# Nanobody variants against FK506-binding protein

The target is FK506-binding protein: MSIEKPEVDFPGGEPPADLAIKDIWEGDGPVAQAGQTVSVHYVGVAFSTGEEFDASWNRGTPLQFQLGAGQVISGWDQGVQGMKVGGRRELIIPAHLAYGDRGAGGGKIAPGETLIFVCDLVAV

The starting nanobody, numbered sequentially rather than by an antibody scheme: QLQLVESGGGLVQAGGSLRLSCTASGSVYDMGWFRQGPGKEREFVAVIFVDDGRTYYVDSVKGRFTISRDNAKNTLYLQMNSLKSEDTAVYYCAARLSAVMRGDYWGKGTRVTVSS

Co-folded model of the target and the binder:
Amino acid sequence: MSIEKPEVDFPGGEPPADLAIKDIWEGDGPVAQAGQTVSVHYVGVAFSTGEEFDASWNRGTPLQFQLGAGQVISGWDQGVQGMKVGGRRELIIPAHLAYGDRGAGGGKIAPGETLIFVCDLVAV
Amino acid sequence: QLQLVESGGGLVQAGGSLRLSCTASGSVYDMGWFRQGPGKEREFVAVIFVDDGRTYYVDSVKGRFTISRDNAKNTLYLQMNSLKSEDTAVYYCAARLSAVMRGDYWGKGTRVTVSS
């Protein structure tokens, strides 16, 4: 059984004011905790356009990082905590928990952009 | 750990050309070049995105510098033509593993000196 790159549904409407977390399905493995090195597959799209700006699936390798350590945007440090290995979670991340008014990626992520991620916790 | 190894720097006369190289030890989201001239802060030069090949340049190098990548060799290039004395700097290869990572991975830098 293998997990596949999710299609990210574009909800439309107003972006949420704060981090919005929705489990698409809950895993049955170990829980991700701050301080652990975690492995996460993800797809990221811009809320305003529905356009994909990044996906670990396109590289074939999950992203590894130390959770809660500021190695990733704040919305990820907050939103990945509590996931169980094998779970899939949607994060809608307002700009103040991502790149703020400056944007990122040489212009790929516009200033003030809200981000939608679908994350799969692969390992802890 | 992602490792970035630059080469190709040197001394060149104004109007000349140099080609810088940077080899990455693993998969990356983007790769790019920054430079730091004497007494100046590090500045963005150019970036290439691995997924779609889009490139971006600082205005001062447009038309003179070309960034490119050889996927088979996992190697980034910067072709620098029509060099000017203000291009004198240590050139750093930089990469990100993901759009969500804070901070870049950096090479040690390669020195470019443009003499008038």
């Amino acid at each position: 059984m293998s997990i596949e790159k999710p299609e990210v549904d574009f909800p439309g409407g107003e972006p949420p004011a704060d981090l919005a977390i929705k489990d698409i399905w809950e895993g049955d493995g170990p829980v991700a905790q701050a301080g652990q090195t975690v492995s996460v597959h993800y797809v990221g799209v811009a809320f305003s356009t529905g356009e994909e700006f990044d996906a670990s699936w396109n590289r074939g390798t999950p992203l590894q990082f130390q959770l809660g350590a500021g190695q990733v945007i704040s919305g990820w440090d907050q939103g990945v905590q509590g996931m169980k290995v094998g779970g899939r979670r949607e994060l809608i991340i307002p700009a103040h928990l991502a790149y703020g008014d400056r944007g990122a990626g040489g212009g790929k992520i516009a200033p003030g952009e809200t981000l939608i991620f679908v994350c799969d916790l692969v390992a802890v | 750990q992602l490792q970035l190894v630059e080469s190709g720097g040197g001394l060149v006369q104004a109007g000349g050309s140099l080609r810088l190289s940077c080899t990455a030890s693993g998969s990356v989201y983007d790769m790019g070049w920054f430079r730091q001239g004497p007494g100046k802060e590090r500045e963005f030069v150019a970036v290439i995105f691995v997924d779609d090949g889009r490139t971006y340049y600082v205005d001062s190098v447009k038309g003179r510098f070309t960034i490119s990548r050889d996927n088979a060799k996992n190697t980034l290039y910067l072709q620098m033509n029509s060099l000017k004395s203000e291009d004198t700097a240590v050139y750093y290869c930089a990469a990100r593993l993901s759009a969500v990572m804070r901070g870049d991975y950096w090479g040690k830098g390669t020195r470019v000196t443009v003499s008038s």

Every structure and binding outcome here comes from a computed prediction, not a measurement.

## R102→K

R102→K may leave the binder about as potent as the starting design, which remains the baseline. Like arginine, lysine makes a backbone-to-backbone hydrogen bond with target Q71 and rests against Q71 and V72. It also reaches target I73, but binder L97 loses its backbone hydrogen bond to target R59, and the two changes may cancel.

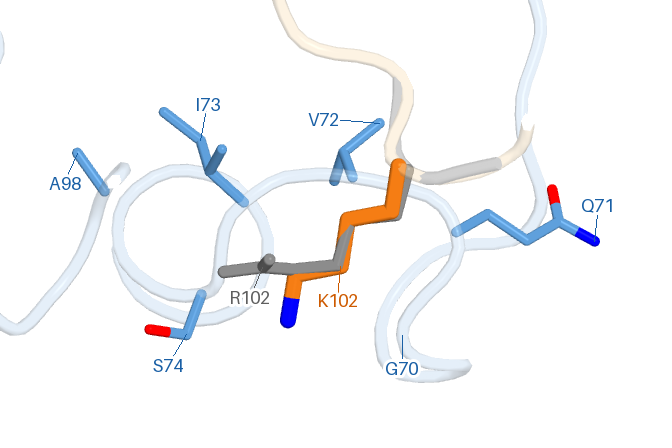
R102→K beside target Q71, V72 and I73, with the old side chain gray, the new one orange and target residues blue. Only one of the repeated predictions is pictured each time, with dashes for its possible hydrogen bonds; a bond that most other predictions lack is treated as absent in the text.

## F49→W, Y56→Q and V100→L

This variant is predicted to bind more weakly than the baseline and is dropped. In the baseline, binder F49 lies against target G105 and K108, binder Y56 grazes target G106, and binder V100 sits among target I73, W76 and F117. The variant cannot be placed reliably on the target, so contacts do not show which mutation is responsible.

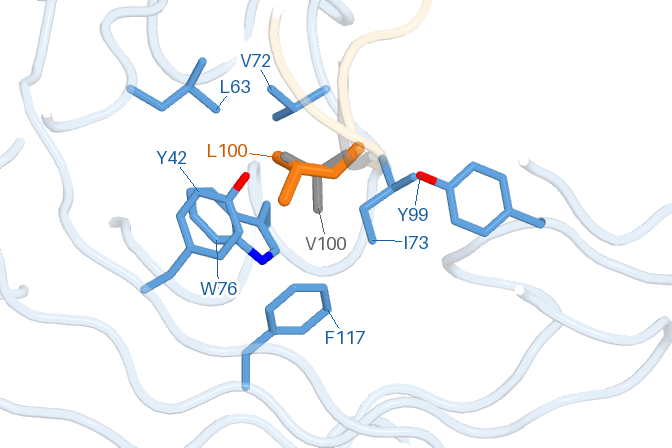
V100→L among target V72, I73, W76 and F117.

## R102→L

What R102→L produces is tighter predicted binding, and it enters the baseline. Leucine keeps the backbone bond to target Q71 and the contacts with Q71 and V72, and adds target I73. Lysine reaches I73 too, so that contact alone is not the explanation. An uncharged, hydrophobic side chain probably suits this partly nonpolar patch better.

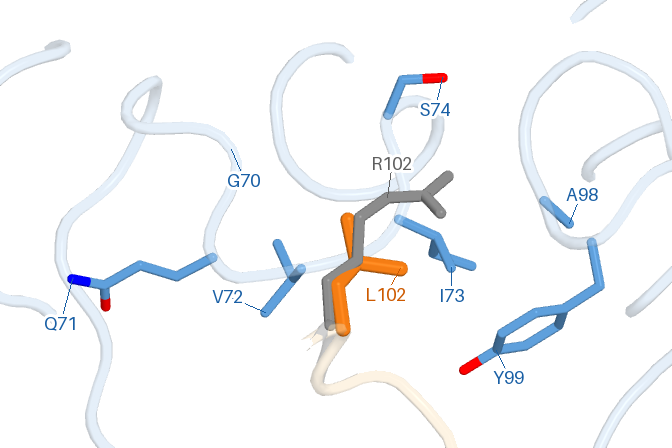
R102→L beside target Q71, V72, I73 and Y99.

## Y29→Q

With Y29→Q, modelled binding deteriorates relative to the baseline, so tyrosine stays. Glutamine still leans on target D54 but lacks tyrosine's hydrogen bond to the backbone of target F53. Losing that bond, or the broad surface of the ring, may account for the decline.

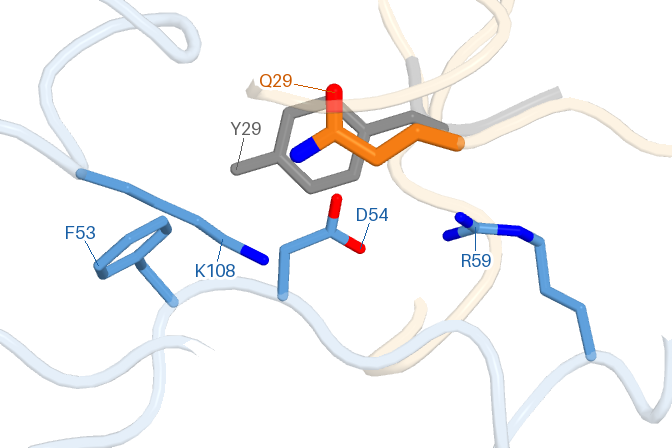
Y29→Q near target F53, D54 and R59.

## V100→M

Set against the baseline, V100→M is computed to be inferior and is not kept. Valine nestles against target I73, W76 and F117 while its backbone pairs with that of I73. The methionine variant has no dependable bound structure. A plausible inference is that this hydrophobic pocket prefers a short, branched side chain to a longer one.

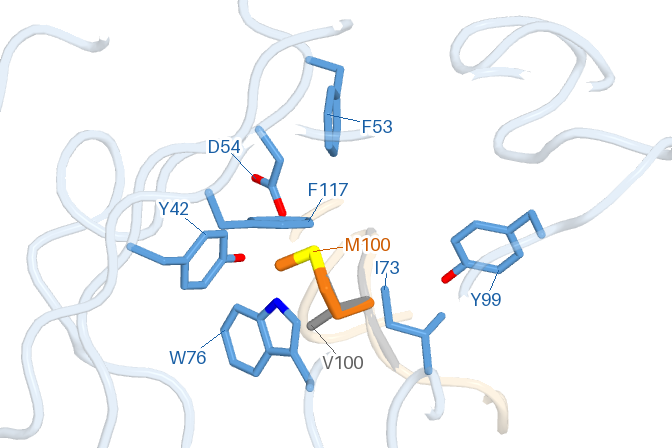
V100→M among target Y42, I73, W76 and F117.

## M101→Y

Per the model, M101→Y probably does little to affinity, and methionine stays. Tyrosine retains the contact with target L63 and extends to target F65 and Q71. The added surface brings no clear benefit, which suggests that this side chain matters little.

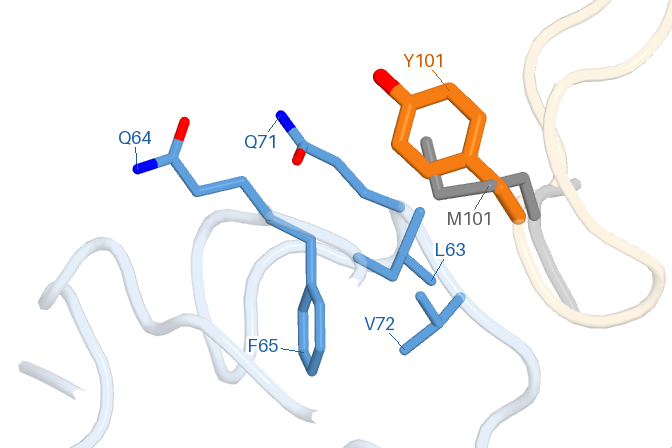
M101→Y beside target L63, F65 and Q71.

## D51→E

D51→E may leave the binder about as potent as the baseline, and it is not adopted here. Aspartate forms a salt bridge with target K108. The longer glutamate instead hydrogen-bonds to target N58 and approaches the like charge of target E52, apparently an even trade overall.

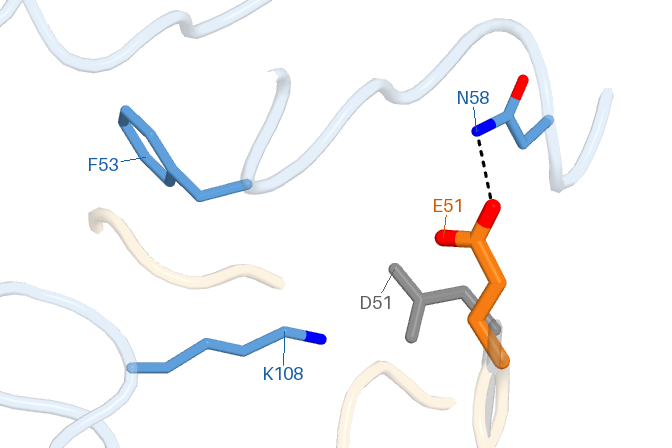
D51→E near target F53, N58 and K108.

## D104→P

The D104→P variant is predicted to bind more tightly than the baseline and replaces it. Neither residue makes lasting contact with the target. Elsewhere, binder R54 now settles against target K108, and binder L97 against target L63. Proline restricts the backbone, so it may act indirectly by holding the preceding binding loop in a favorable shape.

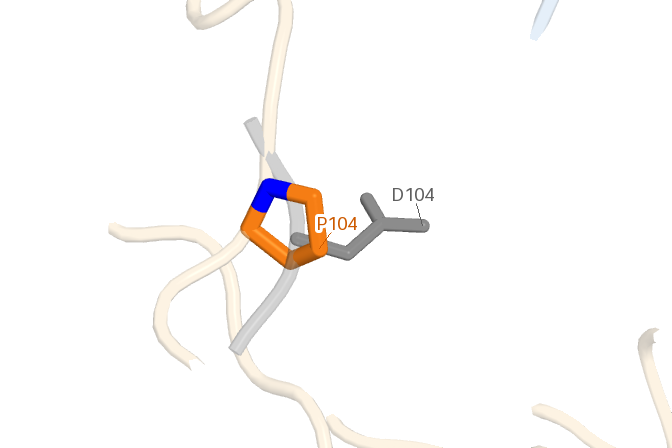
D104→P, with no target residue close enough to draw.

## D30→Y

What D30→Y produces is weaker predicted binding, so the baseline keeps aspartate. Neither side chain engages the target steadily, but the contact between binder R54 and target K108 disappears. The bulky ring may disturb neighboring binder loops, though the contacts do not show how.

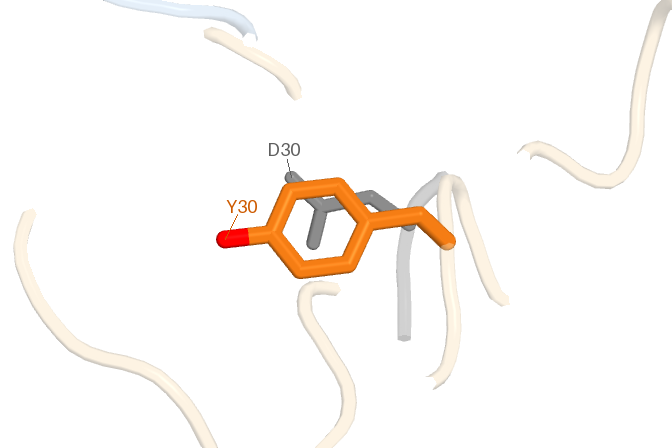
D30→Y, with no target residue close enough to draw.

## M101→S

With M101→S, modelled binding persists roughly unchanged, and the baseline stands. Methionine rests on target L63, whereas serine only skims target L63, Q71, V72 and Y99. Since both a larger and a smaller residue are tolerated, side-chain packing here seems dispensable.

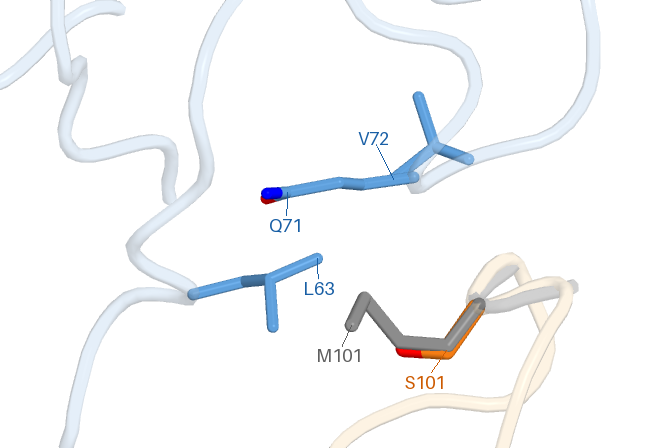
M101→S beside target L63, Q71 and V72.

## S98→E

Set against the baseline, S98→E is computed to be far inferior and is dropped. Serine hydrogen-bonds to target Y42 and sits against target L63. With glutamate, no reliable bound arrangement emerges. The site probably has little room for a longer side chain, and partly burying a charge would add to the cost.

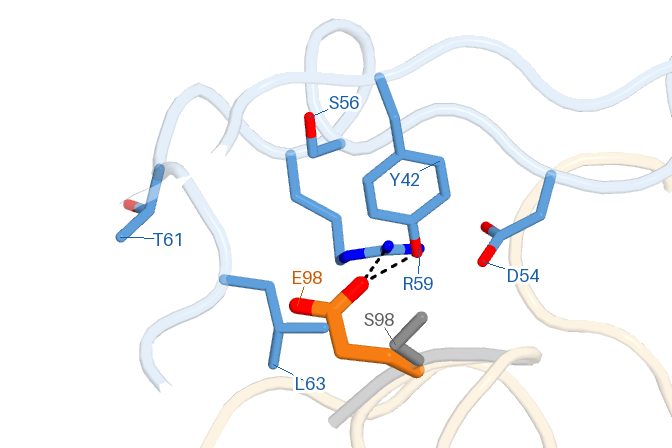
S98→E among target Y42, D54, R59 and L63.

## D51→E alongside P104

Per the model, D51→E probably boosts affinity in this setting, and it joins the baseline. As before, it exchanges the salt bridge with target K108 for a hydrogen bond to target N58, close to the negative charge of target E52.

This time its neighbors also shift. Binder R54 gains hydrogen bonds to the backbone of target G105 and G106, and binder F49 trades its contact with target K108 for one with G106. The benefit may come from this altered grip on the target's glycine-rich loop. A mutation that is neutral in one baseline can thus count in another.

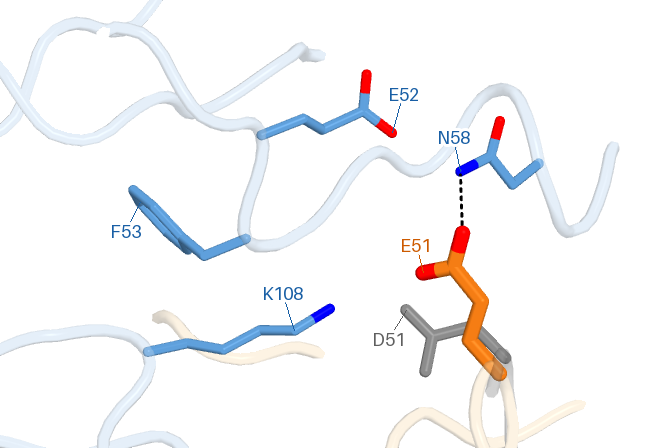
D51→E near target E52, N58 and K108.

## S98→F

S98→F is predicted to render the binder far less potent than the baseline, so serine stays. The ring presses against target Y42, R59 and L63 but cannot make serine's hydrogen bond to Y42. Binder D52 also loses its salt bridge with target K108, and binder R54 its bond to target G105.

Binder F49 shifts from target G106 to K108, binder F44 meets target G106, and binder Y29 bonds to the backbone of target F53, yet these gains do not compensate. Together with S98→E, this suggests that a large residue here pushes the wider interface out of register.

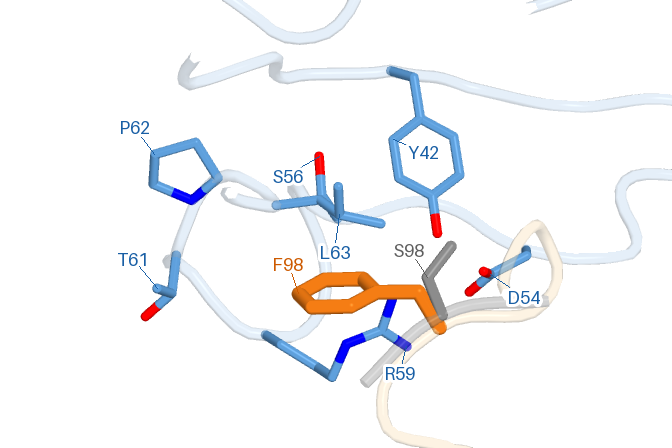
S98→F among target Y42, D54, R59 and L63.

## M101→S alongside E51

The M101→S variant and the baseline are again predicted to bind about the same, and methionine is retained. Serine gives up the contact with target L63, while its backbone hydrogen-bonds to target Y99. Such a bond needs no particular side chain, in keeping with a tolerant position.

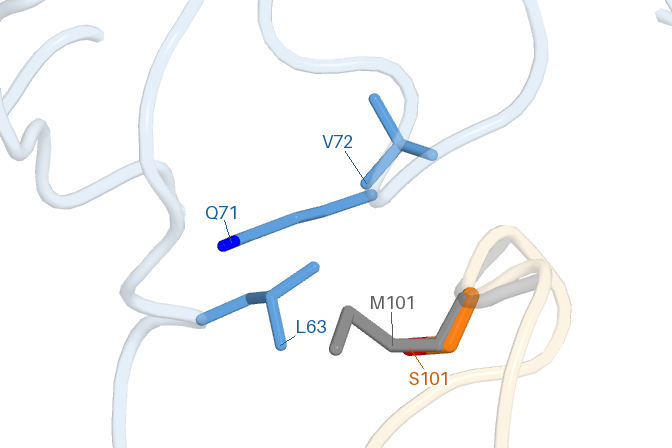
M101→S near target L63, Q71 and V72.

## F49→Y

What F49→Y produces is essentially unaltered predicted binding, and the baseline stands. Both rings lie against target G105 and G106, and tyrosine adds a hydrogen bond to the backbone of G106. That bond may only repay the cost of taking the hydroxyl away from water.

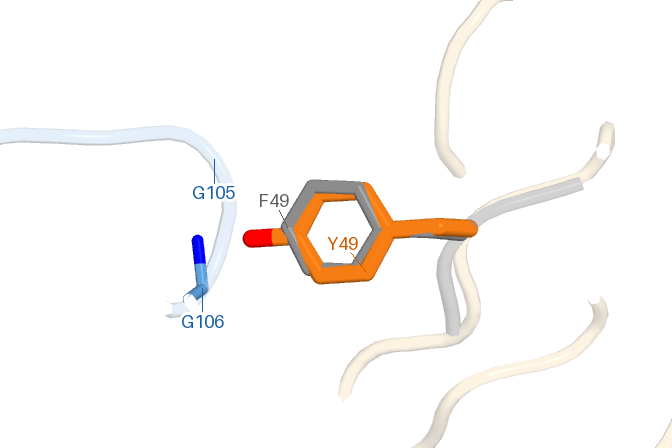
F49→Y beside target G105 and G106.

## Y29→E, F49→I and V100→P

With these mutations, modelled binding deteriorates sharply, and none is kept. In the baseline, binder Y29 contacts target D54, binder F49 covers target G105 and G106, and binder V100 fits against target V72, I73, W76 and F117.

The variant has no trustworthy placement, so only chemistry offers clues. Proline lacks the amide hydrogen that may be needed for the backbone bond with target I73, and glutamate at binder position 29 could repel target D54. No single mutation can be blamed.

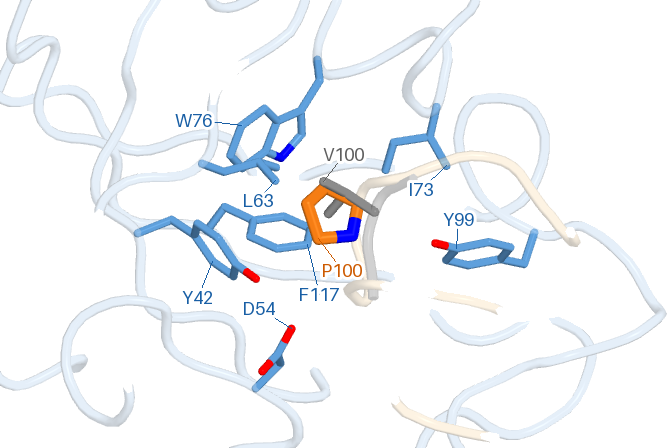
V100→P among target I73, W76, Y99 and F117.

## F49→N, E51→Q and R54→Y

Set against the baseline, this variant is computed to be superior, and all three mutations are kept. Binder N49 gives up the ring's contacts with target G105 and G106 and only brushes K108. Binder Q51 loses the hydrogen bond to target N58 but removes the negative charge beside target E52. Binder Y54 likewise removes a positive charge beside target K108. It lies along target G106, G107 and K108, keeping a hydrogen bond to the backbone of G106 but not G105.

Elsewhere, binder R96 and the backbone of binder M101 gain hydrogen bonds to target Y99, which binder L102 now touches too. Binder Y56 loses its bond to target G106, and binder L97 its contact with target L63. Less charge repulsion and closer contact with target Y99 are plausible causes, but the mutations' separate shares are unknown.

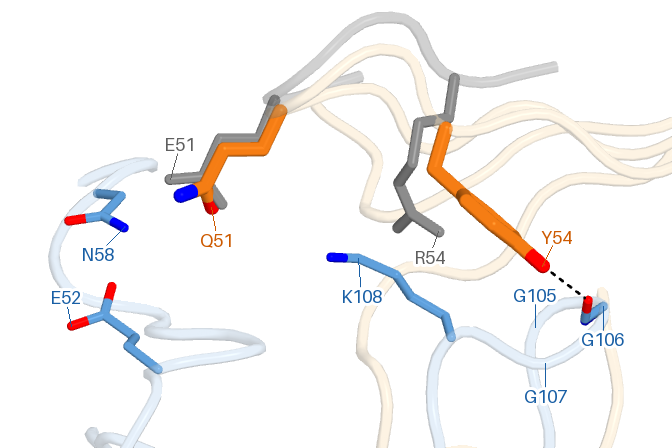
R54→Y and E51→Q with target E52, N58 and G105 through K108.

## The resulting design

The last variant is the best overall, with far stronger predicted binding than the start. It carries F49→N, D51→Q (by way of E), R54→Y, R102→L and D104→P.

Its sequence: QLQLVESGGGLVQAGGSLRLSCTASGSVYDMGWFRQGPGKEREFVAVINVQDGYTYYVDSVKGRFTISRDNAKNTLYLQMNSLKSEDTAVYYCAARLSAVMLGPYWGKGTRVTVSS

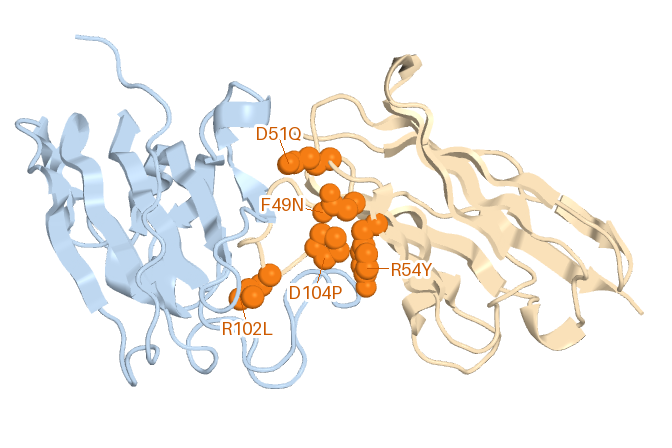
The whole final complex, with the target pale blue, the binder pale orange and side chains that differ from the start as orange spheres.

## What this target wants from a binder

The predictions favor an interface centered on binder residues 96 to 102. Binder V100 supplies a compact, branched side chain for the pocket of target V72, I73, W76 and F117, plus a backbone bond to I73. Binder S98 offers a small hydroxyl-bearing side chain to target Y42. Binder A99, never varied, lies against target F53 and D54 and bonds through its backbone to target D54 and Y99. Leucine is preferred to a positive residue at binder position 102, and proline at 104 seems to help indirectly. Position 101 accepts methionine, tyrosine or serine.

Around this core, the predictions favor binder Y29 against target D54, and a hold on the target's loop at G106 to K108 through binder Y54, Y56 and the salt bridge from binder D52. The best design has neutral polar residues at binder positions 49 and 51, though these are tested only together with Y54.

The predictions argue most strongly against large side chains, whether charged or aromatic, at binder position 98. They also disfavor glutamine at 29, tyrosine at 30 and methionine at 100, while leucine and proline at 100 appear only in combinations that fare worse. Like charges beside target E52 and K108 are tolerated, but the best design does without them.